# Reshaping a minibinder's interface with TsaE

A glutamate projecting from a short helix was the landmark of this site on TsaE, a tRNA threonylcarbamoyladenosine biosynthesis protein from Pseudomonadota. Beside it lay a nonpolar patch, bordered by other acidic side chains, against which an 81-residue minibinder was modelled.

Target sequence: MAEPAGLILPDAAATERFGRQCAMALLATRPEGLIVYLEGELGAGKTTLVRGLLAGLGHTGRVPSPTYTLVEPYALADRVIQHVDLYRLRDPRELEEIGLVEALSGGVIGLIEWPGQGAGYLPEADLVLRLELAAQGPGRVVSWEARSAAGQALCRLFGPQAEGSQGGQPVTTGR

Starting binder: DDDLDDSDLSRAERLEMFDLVHELMIIAPKNVGEEAAREVRKEFSPRQMRRMARFLRRNPMFKRKRKELLRLLREALRRAR

Predicted complex (target, then binder):
Amino acid sequence: MAEPAGLILPDAAATERFGRQCAMALLATRPEGLIVYLEGELGAGKTTLVRGLLAGLGHTGRVPSPTYTLVEPYALADRVIQHVDLYRLRDPRELEEIGLVEALSGGVIGLIEWPGQGAGYLPEADLVLRLELAAQGPGRVVSWEARSAAGQALCRLFGPQAEGSQGGQPVTTGR
Amino acid sequence: DDDLDDSDLSRAERLEMFDLVHELMIIAPKNVGEEAAREVRKEFSPRQMRRMARFLRRNPMFKRKRKELLRLLREALRRAR
């Protein structure tokens, strides 16, 4: 019936606020662990979303994409968040060498940009977030696909940003 | 050859090391100074702390946090005076 739901994000601030909404959803649902795939072209706002999420969990510093180390860990809200960026990955077997699956095990939240680069060597996603350029204007559309009960619990809390929101109007993708 | 160094760790040993280091990372920002070192001594044995230190030195994932975490482990391994 309904396709994966989504929101219009008119600017980078809206993308950061959606990231913060994801953080609030994590705090509310408290999944034992969670793997999120972040899909989208270069410049679509994946790292901006991650920055908003980490800020929502209390991070106050910079959030660069970890293109050279592949992984950057954060300790926030009594858990570890692994920010993964596979853009520069040449050989997915490198993921075994660094122990990525192990680093994403347990009660870890994994936020994986460019997951296709590591196909066959990543844990399965609980949730896929896709950022695409809006058909018109400078904005983005975020859409999501839950792939587990934990992903479903999280995404049920997504929606138009509350009170004074400049972001998101709900979209239904496809029919 | 799983006996040589942390580049030769088994999957189970690697899981153990990530679990230990992740718990250390959770302790570190919640406490300061000697209190943090006391919490670390409560949570980990000296053997575990030495193994974590070796793992932190060799694993590039921890580059940005390495110095802070190693300092904490070093302080925790010292006896109180």

All structures and binding outcomes here are predictions, with no affinity measurements behind them.

In the starting model, the binder's first helix surrounded that glutamate, target E102, with R11, R14, L15 and F18. Further along the helix, H22, M25, I26 and K30 lay against the target's strands and the loop holding D78. Binder loop residues M61 and F62 covered nonpolar surface around target V71, P73 and I98, while R64 in the fourth helix paired with target E72. Each trial was made on the best design so far, called the working design, and compared with it.

## Trial 1: L15K/K65E

With L15K/K65E, the design was expected to be a weaker binder. Lysine at binder position 15 rested against target E102 as leucine had, without forming a salt bridge. E65 made fuller contact with target P73 than the old lysine, but binder M25 lost target A75. A new negative charge near target E72 may have been unfavorable, though neither change was tested alone.

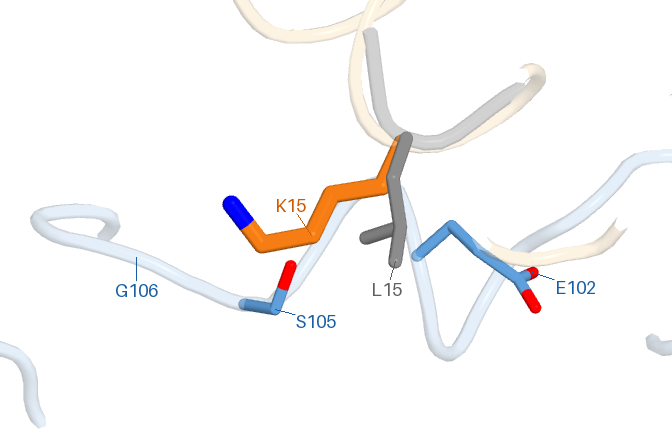
L15K beside target E102, S105 and G106, with the old side chain in gray, the new one in orange and target residues in blue. The close-ups each come from a single predicted structure, whose polar contacts are dashed; a bond that most other predictions lack is treated as absent in the text.

## Trial 2: F18A/I26R/M61I

F18A/I26R/M61I was predicted to give a much weaker binder, and the variant could not be placed reliably on the target. Binder F18 had covered target G99, E102 and A103, I26 had met D78 and V80, and M61 had lain on the patch around I98. Removing the aromatic ring or putting a charge beside V80 could each have spoiled the packing, but the changes could not be judged separately.

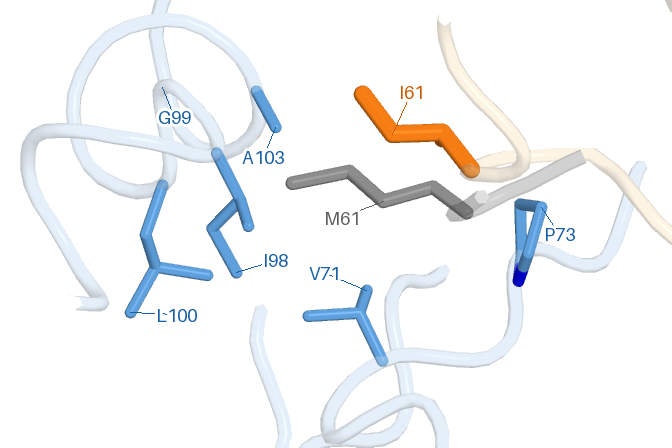
M61I, overlaid on the earlier pose, among target V71, P73, I98 and L100.

## Trial 3: L15F/M25W/K65Y

A weaker binder was expected from L15F/M25W/K65Y. The original binder residues had touched target E102 through L15, P73 and A75 through M25, and P73 only faintly through K65. No dependable arrangement emerged for the aromatic replacements, so crowding by their larger rings remained only a possible explanation.

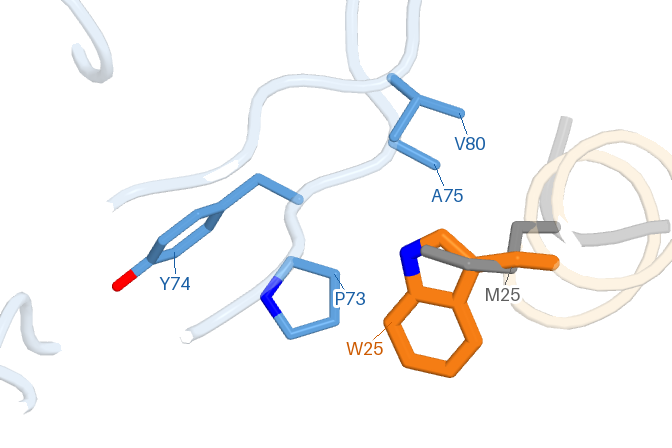
M25W next to target P73, Y74, A75 and V80.

## Trial 4: R14L/M61R

The R14L/M61R variant was expected to be a far weaker binder, and its position on the target was uncertain. Leucine could not supply the side-chain hydrogen bond that binder R14 had donated to the backbone of target E96. Arginine at 61 brought a charge to a position surrounded by target V71, I98, L100 and A103. Burying a charge without a partner is generally costly, which may have contributed.

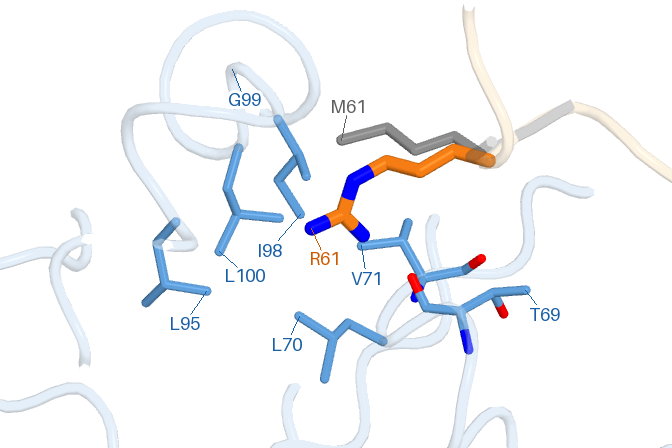
M61R, superimposed on the earlier pose, near target V71, L95, I98 and L100.

## Trial 5: M61I/K65Q

M61I/K65Q was expected to make a stronger binder, and it became the working design. In the binder's loop, isoleucine kept target V71 and I98, gave up L100 and A103, and gained P73. Glutamine at 65 settled against target P73, which lysine had only grazed, and hydrogen-bonded to E72. Either the less flexible nonpolar side chain or the new polar contact could have helped. M61I had also appeared in trial 2, a reminder that a losing combination does not condemn each member.

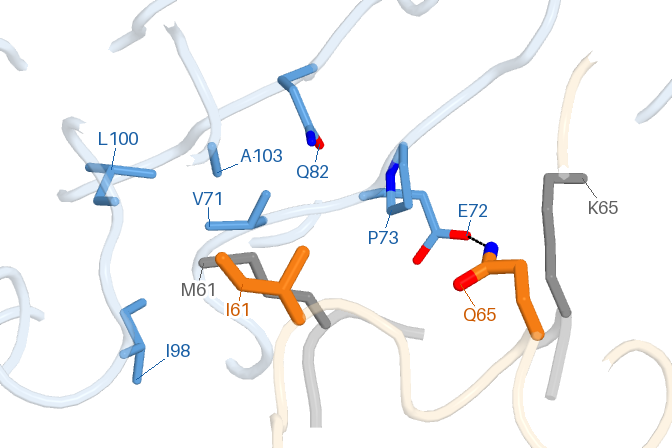
M61I/K65Q with target V71, E72, P73 and I98.

## Trial 6: F18N/H22D

The prediction for F18N/H22D was a much weaker binder, with no trustworthy model of the complex. Binder F18 had lain across target G99, E102 and A103, while H22 had touched V80 and A103 and hydrogen-bonded to Q82. Small polar replacements probably covered this surface poorly, and aspartate added negative charge against an already acidic site.

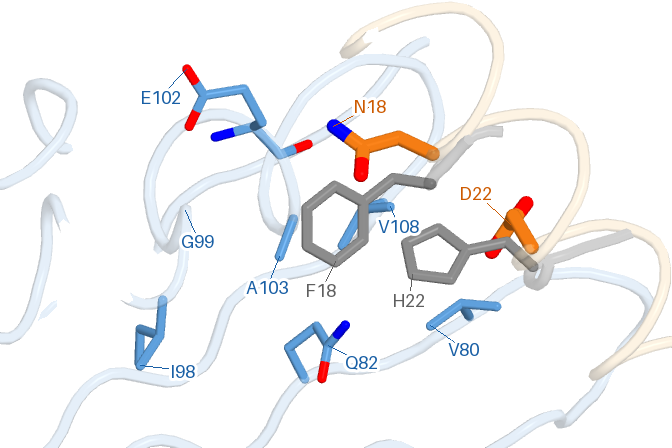
F18N/H22D, placed in the earlier pose, facing target V80, Q82, E102 and A103.

## Trial 7: H22P/M25L/R64H

H22P/M25L/R64H was expected to yield a far weaker binder. The modelling left the new contacts unresolved. Previously, binder H22 had bonded to target Q82, M25 had touched P73, and R64 had formed a salt bridge with E72. Proline was a plausible culprit, since it both removes the histidine ring and interrupts a helix's backbone hydrogen bonding.

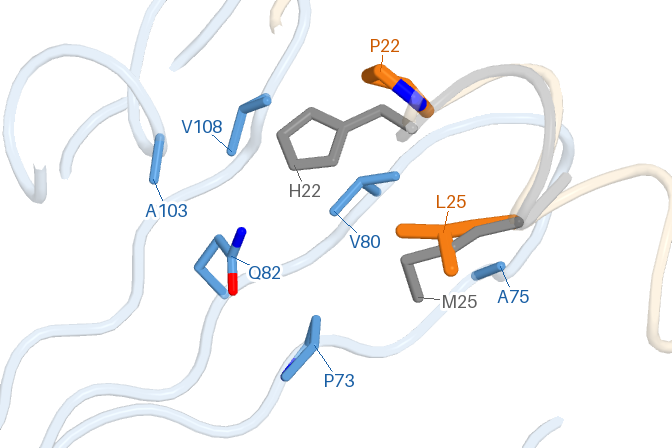
H22P/M25L on the earlier pose, with target P73, A75, V80 and Q82.

## Trial 8: M25I/I61L

After M25I/I61L, the design was predicted to be a much weaker binder. Binder I25 still met target P73, and L61 retained V71 and I98 while exchanging P73 for L100. Nearby, binder I26 lost its contact with target D78. These modest shifts did not readily explain so large a drop, although they suggested that side-chain shape mattered even among nonpolar residues of similar size.

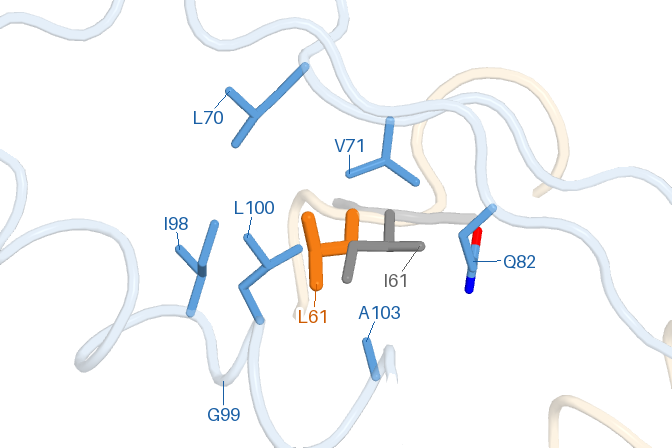
I61L amid target V71, I98, L100 and A103.

## Trial 9: H22Y/I26L

H22Y/I26L was expected to be about as strong a binder as the working design, and it was not carried forward. Binder Y22 preserved histidine's contacts with target V80, Q82 and A103, reached V108, and added a hydrogen bond to the A103 backbone. L26 kept target D78, R79 and V80 and picked up A75. The pair was tolerated, but a wider set of contacts did not translate into better predicted binding.

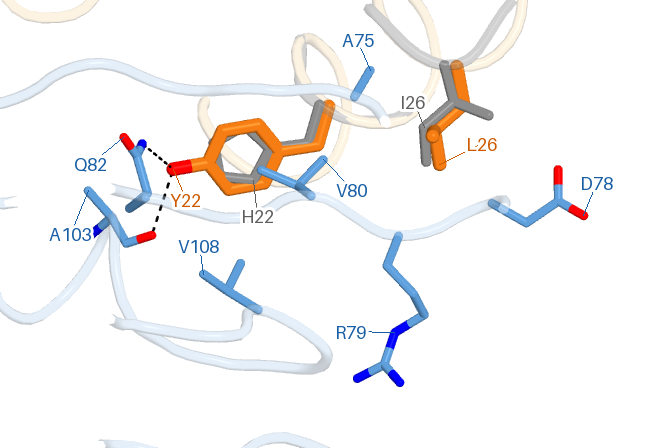
H22Y/I26L against target A75, D78, V80, Q82, A103 and V108.

## Trial 10: R14K/I26L/Q65S

A much weaker binder was predicted for R14K/I26L/Q65S, which found no convincing placement. Binder R14 had hydrogen-bonded to the backbone of target E96, and Q65 to target E72. The shorter lysine and serine may have failed to reach those partners. I26L, beside target V80, seemed a less likely cause because it had been tolerated in trial 9, albeit in different company.

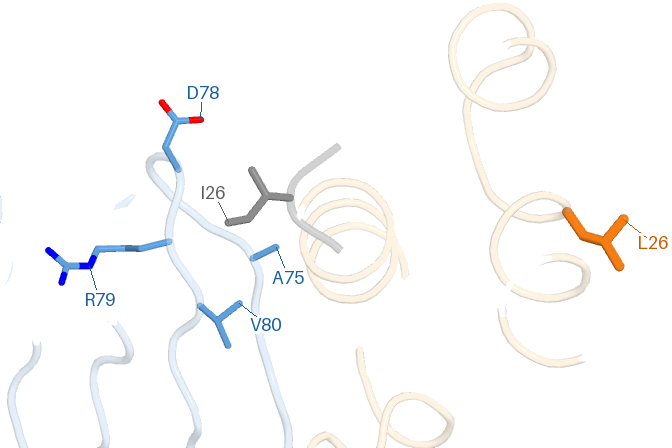
I26L, mapped onto the earlier pose, beside target A75, D78, R79 and V80.

## Trial 11: F18Q/K30V/I61V

The design carrying F18Q/K30V/I61V was expected to be a far weaker binder. Its interface could not be modelled with confidence. The changes removed the binder's ring over target G99 and A103, the charge that paired with target D78, and a methyl group from the side chain facing target V71, P73 and I98. Any of these losses could have mattered.

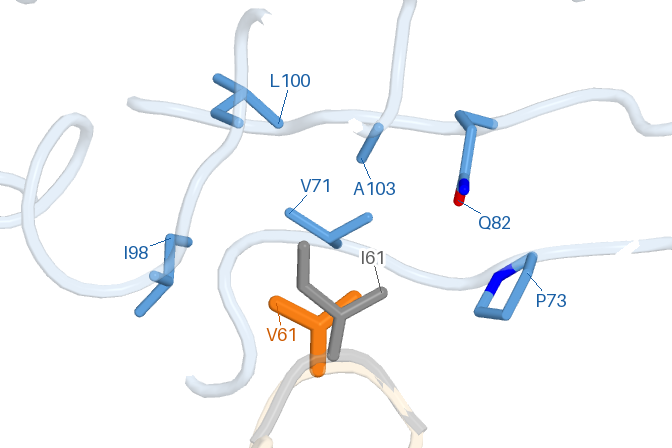
I61V, set in the earlier pose, near target V71, P73 and I98.

## Trial 12: M25V/Q65N

M25V/Q65N gave what was expected to be a much weaker binder, without a reliable bound structure. Binder M25 and Q65 had both leaned on target P73, with Q65 also bonding to E72. Valine and asparagine kept the general chemistry but shortened the side chains, so lost reach was a reasonable inference. Both also tend to suit helices less well than the residues they replaced.

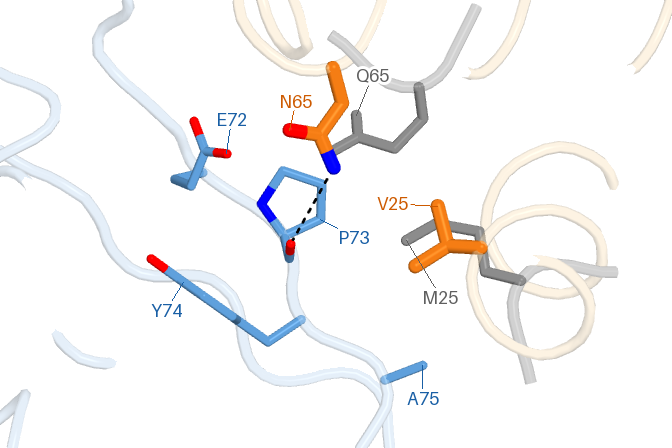
M25V/Q65N along target E72, P73, Y74 and A75.

## Trial 13: D6I/R64H

With D6I/R64H, the design was expected to be a stronger binder, and both changes were kept. Binder D6, in the loop before the first helix, had made no lasting contact, whereas isoleucine lay against target I98. H64 stayed on target E72, replacing arginine's salt bridge with a hydrogen bond.

Elsewhere, binder R14 left target G99 and the E96 backbone and gained a salt bridge with E102, and binder N59 lost a hydrogen bond to the target's I98 backbone. Trading an acidic residue for a nonpolar contact plausibly helped, but its share of the gain was not isolated.

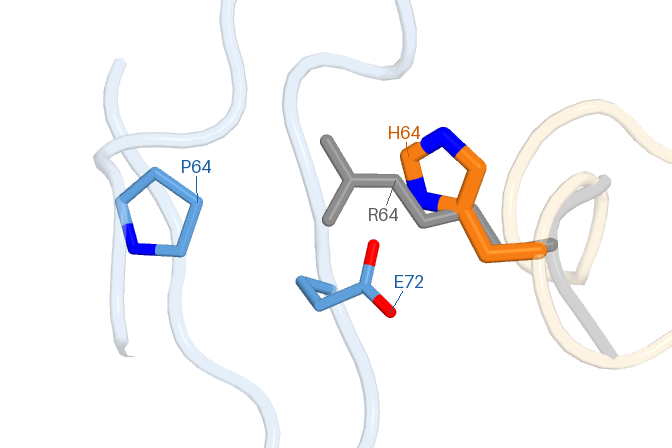
R64H with target P64 and E72.

## Trial 14: D5R/P29S/K63A

The prediction for D5R/P29S/K63A was a stronger binder, making this the working design. None of these binder positions had touched the target steadily before, and afterward only S29 brushed target A75. The contacts therefore did not explain the gain. Removing a proline may have relaxed the first helix, alanine may have steadied the fourth, or arginine may have suited the target's acidic surface at a distance.

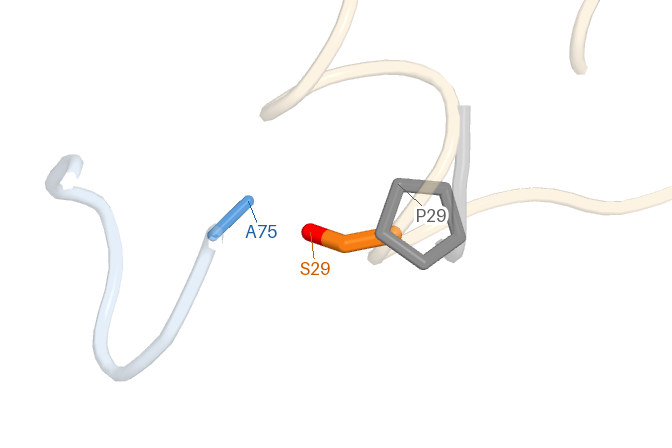
P29S near target A75.

## Trial 15: I6V/I26Y/S29A

I6V/I26Y/S29A was expected to produce a much weaker binder. Binder V6 touched target E97, I98 and G99, as I6 did by this stage, and A29 only skimmed A75, like the serine before it. Y26 hydrogen-bonded to the backbone of target D78, R79 and V80 but lost isoleucine's packing against V80. The new bonds may not have repaid the loss of that packing and of bound water, though the contacts gave no clear cause.

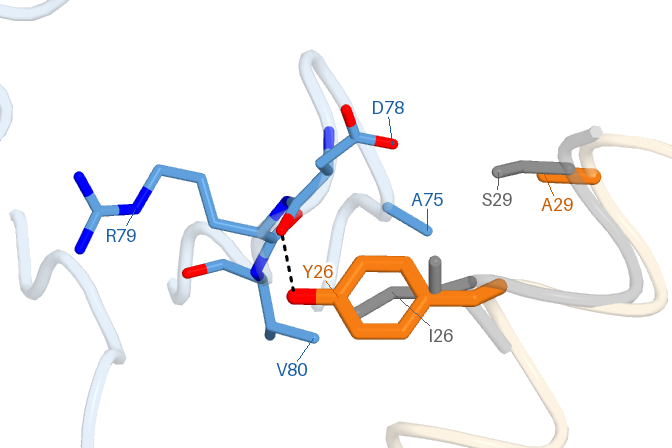
I26Y/S29A beside target A75, D78, R79 and V80.

## Trial 16: M25W/Q65M

A far weaker binder was expected from M25W/Q65M, and no dependable complex was obtained. Methionine could not reproduce the hydrogen bond from binder Q65 to target E72, and tryptophan may have been too bulky where M25 had fitted against target P73 and A75. M25W had also accompanied a decline in trial 3, but position 65 changed on both occasions.

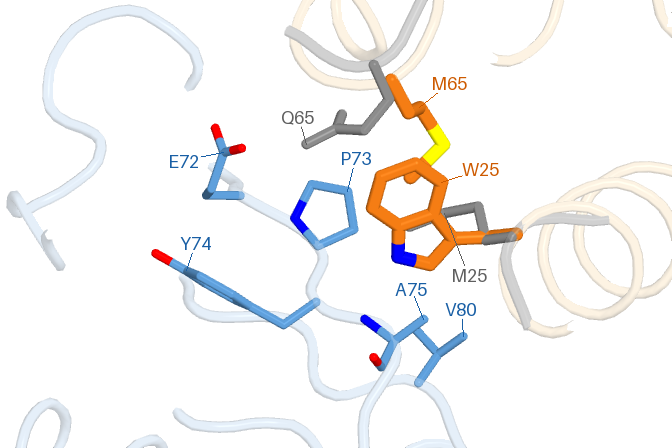
M25W/Q65M, overlaid on the earlier pose, with target E72, P73 and A75.

## Trial 17: I6K/F18K

The I6K/F18K variant was predicted to be a much weaker binder, and its contacts remained uncertain. Binder I6 and F18 had together covered target E97, I98, G99, E102 and A103. Although lysines might seem to complement the glutamates, this stretch probably rewarded nonpolar coverage more than added positive charge.

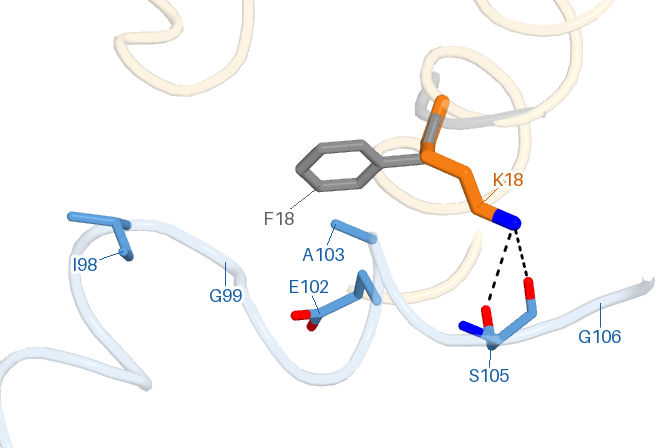
F18K, shown in the earlier pose, facing target G99, E102 and A103.

## Trial 18: I26E/F62Y/A63L

I26E/F62Y/A63L was expected to be a far weaker binder, with no well-defined position on the target. Binder I26 had rested on target D78, R79 and V80, F62 had touched P73, and A63 had made no regular contact. Glutamate may have been repelled by D78 while covering V80 poorly. The effects of the added hydroxyl at 62 and the larger side chain at 63 could not be separated from this.

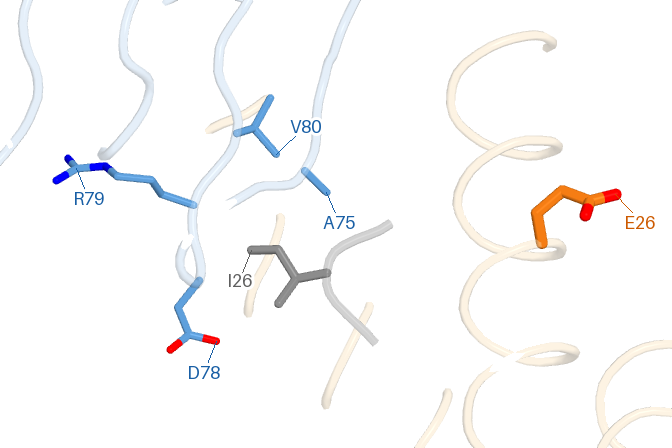
I26E, superimposed on the earlier pose, next to target D78, R79 and V80.

## The resulting design

The best design came from trial 14 and carried D5R/D6I/P29S/M61I/K63A/R64H/K65Q. It was expected to be a much stronger binder than the starting design, and its interface was predicted with confidence.

Final sequence: DDDLRISDLSRAERLEMFDLVHELMIIASKNVGEEAAREVRKEFSPRQMRRMARFLRRNPIFAHQRKELLRLLREALRRAR

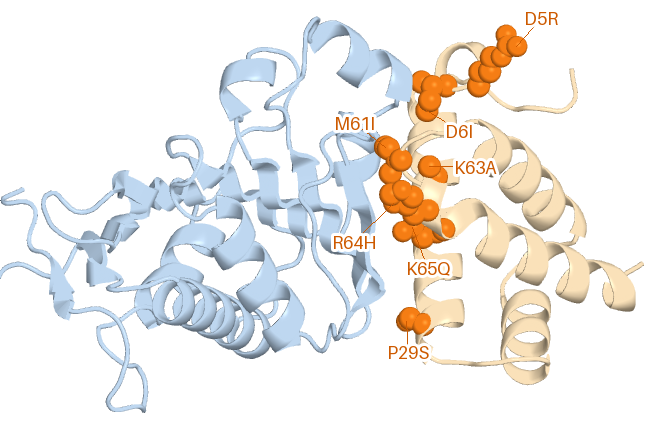
The whole final complex, with the target in pale blue, the binder in pale orange and side chains that differ from the start as orange spheres.

## What this target wants from a binder

The predictions favored closely fitted nonpolar side chains across the middle of the site. Binder I6, P60 and I61 gathered around target I98, with I61 also reaching V71 and P73. The binder's F18 ring covered target G99, E102 and A103, while M25 and F62 met target P73 and I26 met V80. At binder position 22, a ring able to hydrogen-bond to target Q82 fitted, whether histidine or, alongside I26L, tyrosine.

Around the acidic rim, the favored design offered positive charges and hydrogen-bonding groups. Binder R11 and R14 formed salt bridges with target E102, K30 paired with target D78, and H64 and Q65 hydrogen-bonded to target E72. Binder N59 again bonded to the backbone of target I98. Changes with little or no direct contact, including removal of a helix proline, also helped as a group.

The predictions disfavored combinations that removed the ring at binder position 18, put proline or aspartate at 22, or placed a charge at 6, 18, 26 or 61 in place of a nonpolar side chain. The same held for those that replaced M25, shortened Q65, put tyrosine at 26, or exchanged I61 for leucine or valine. Because every trial combined changes, these preferences are inferences. Overall, the models favored side chains of fitting shape and reach over simply adding contacts.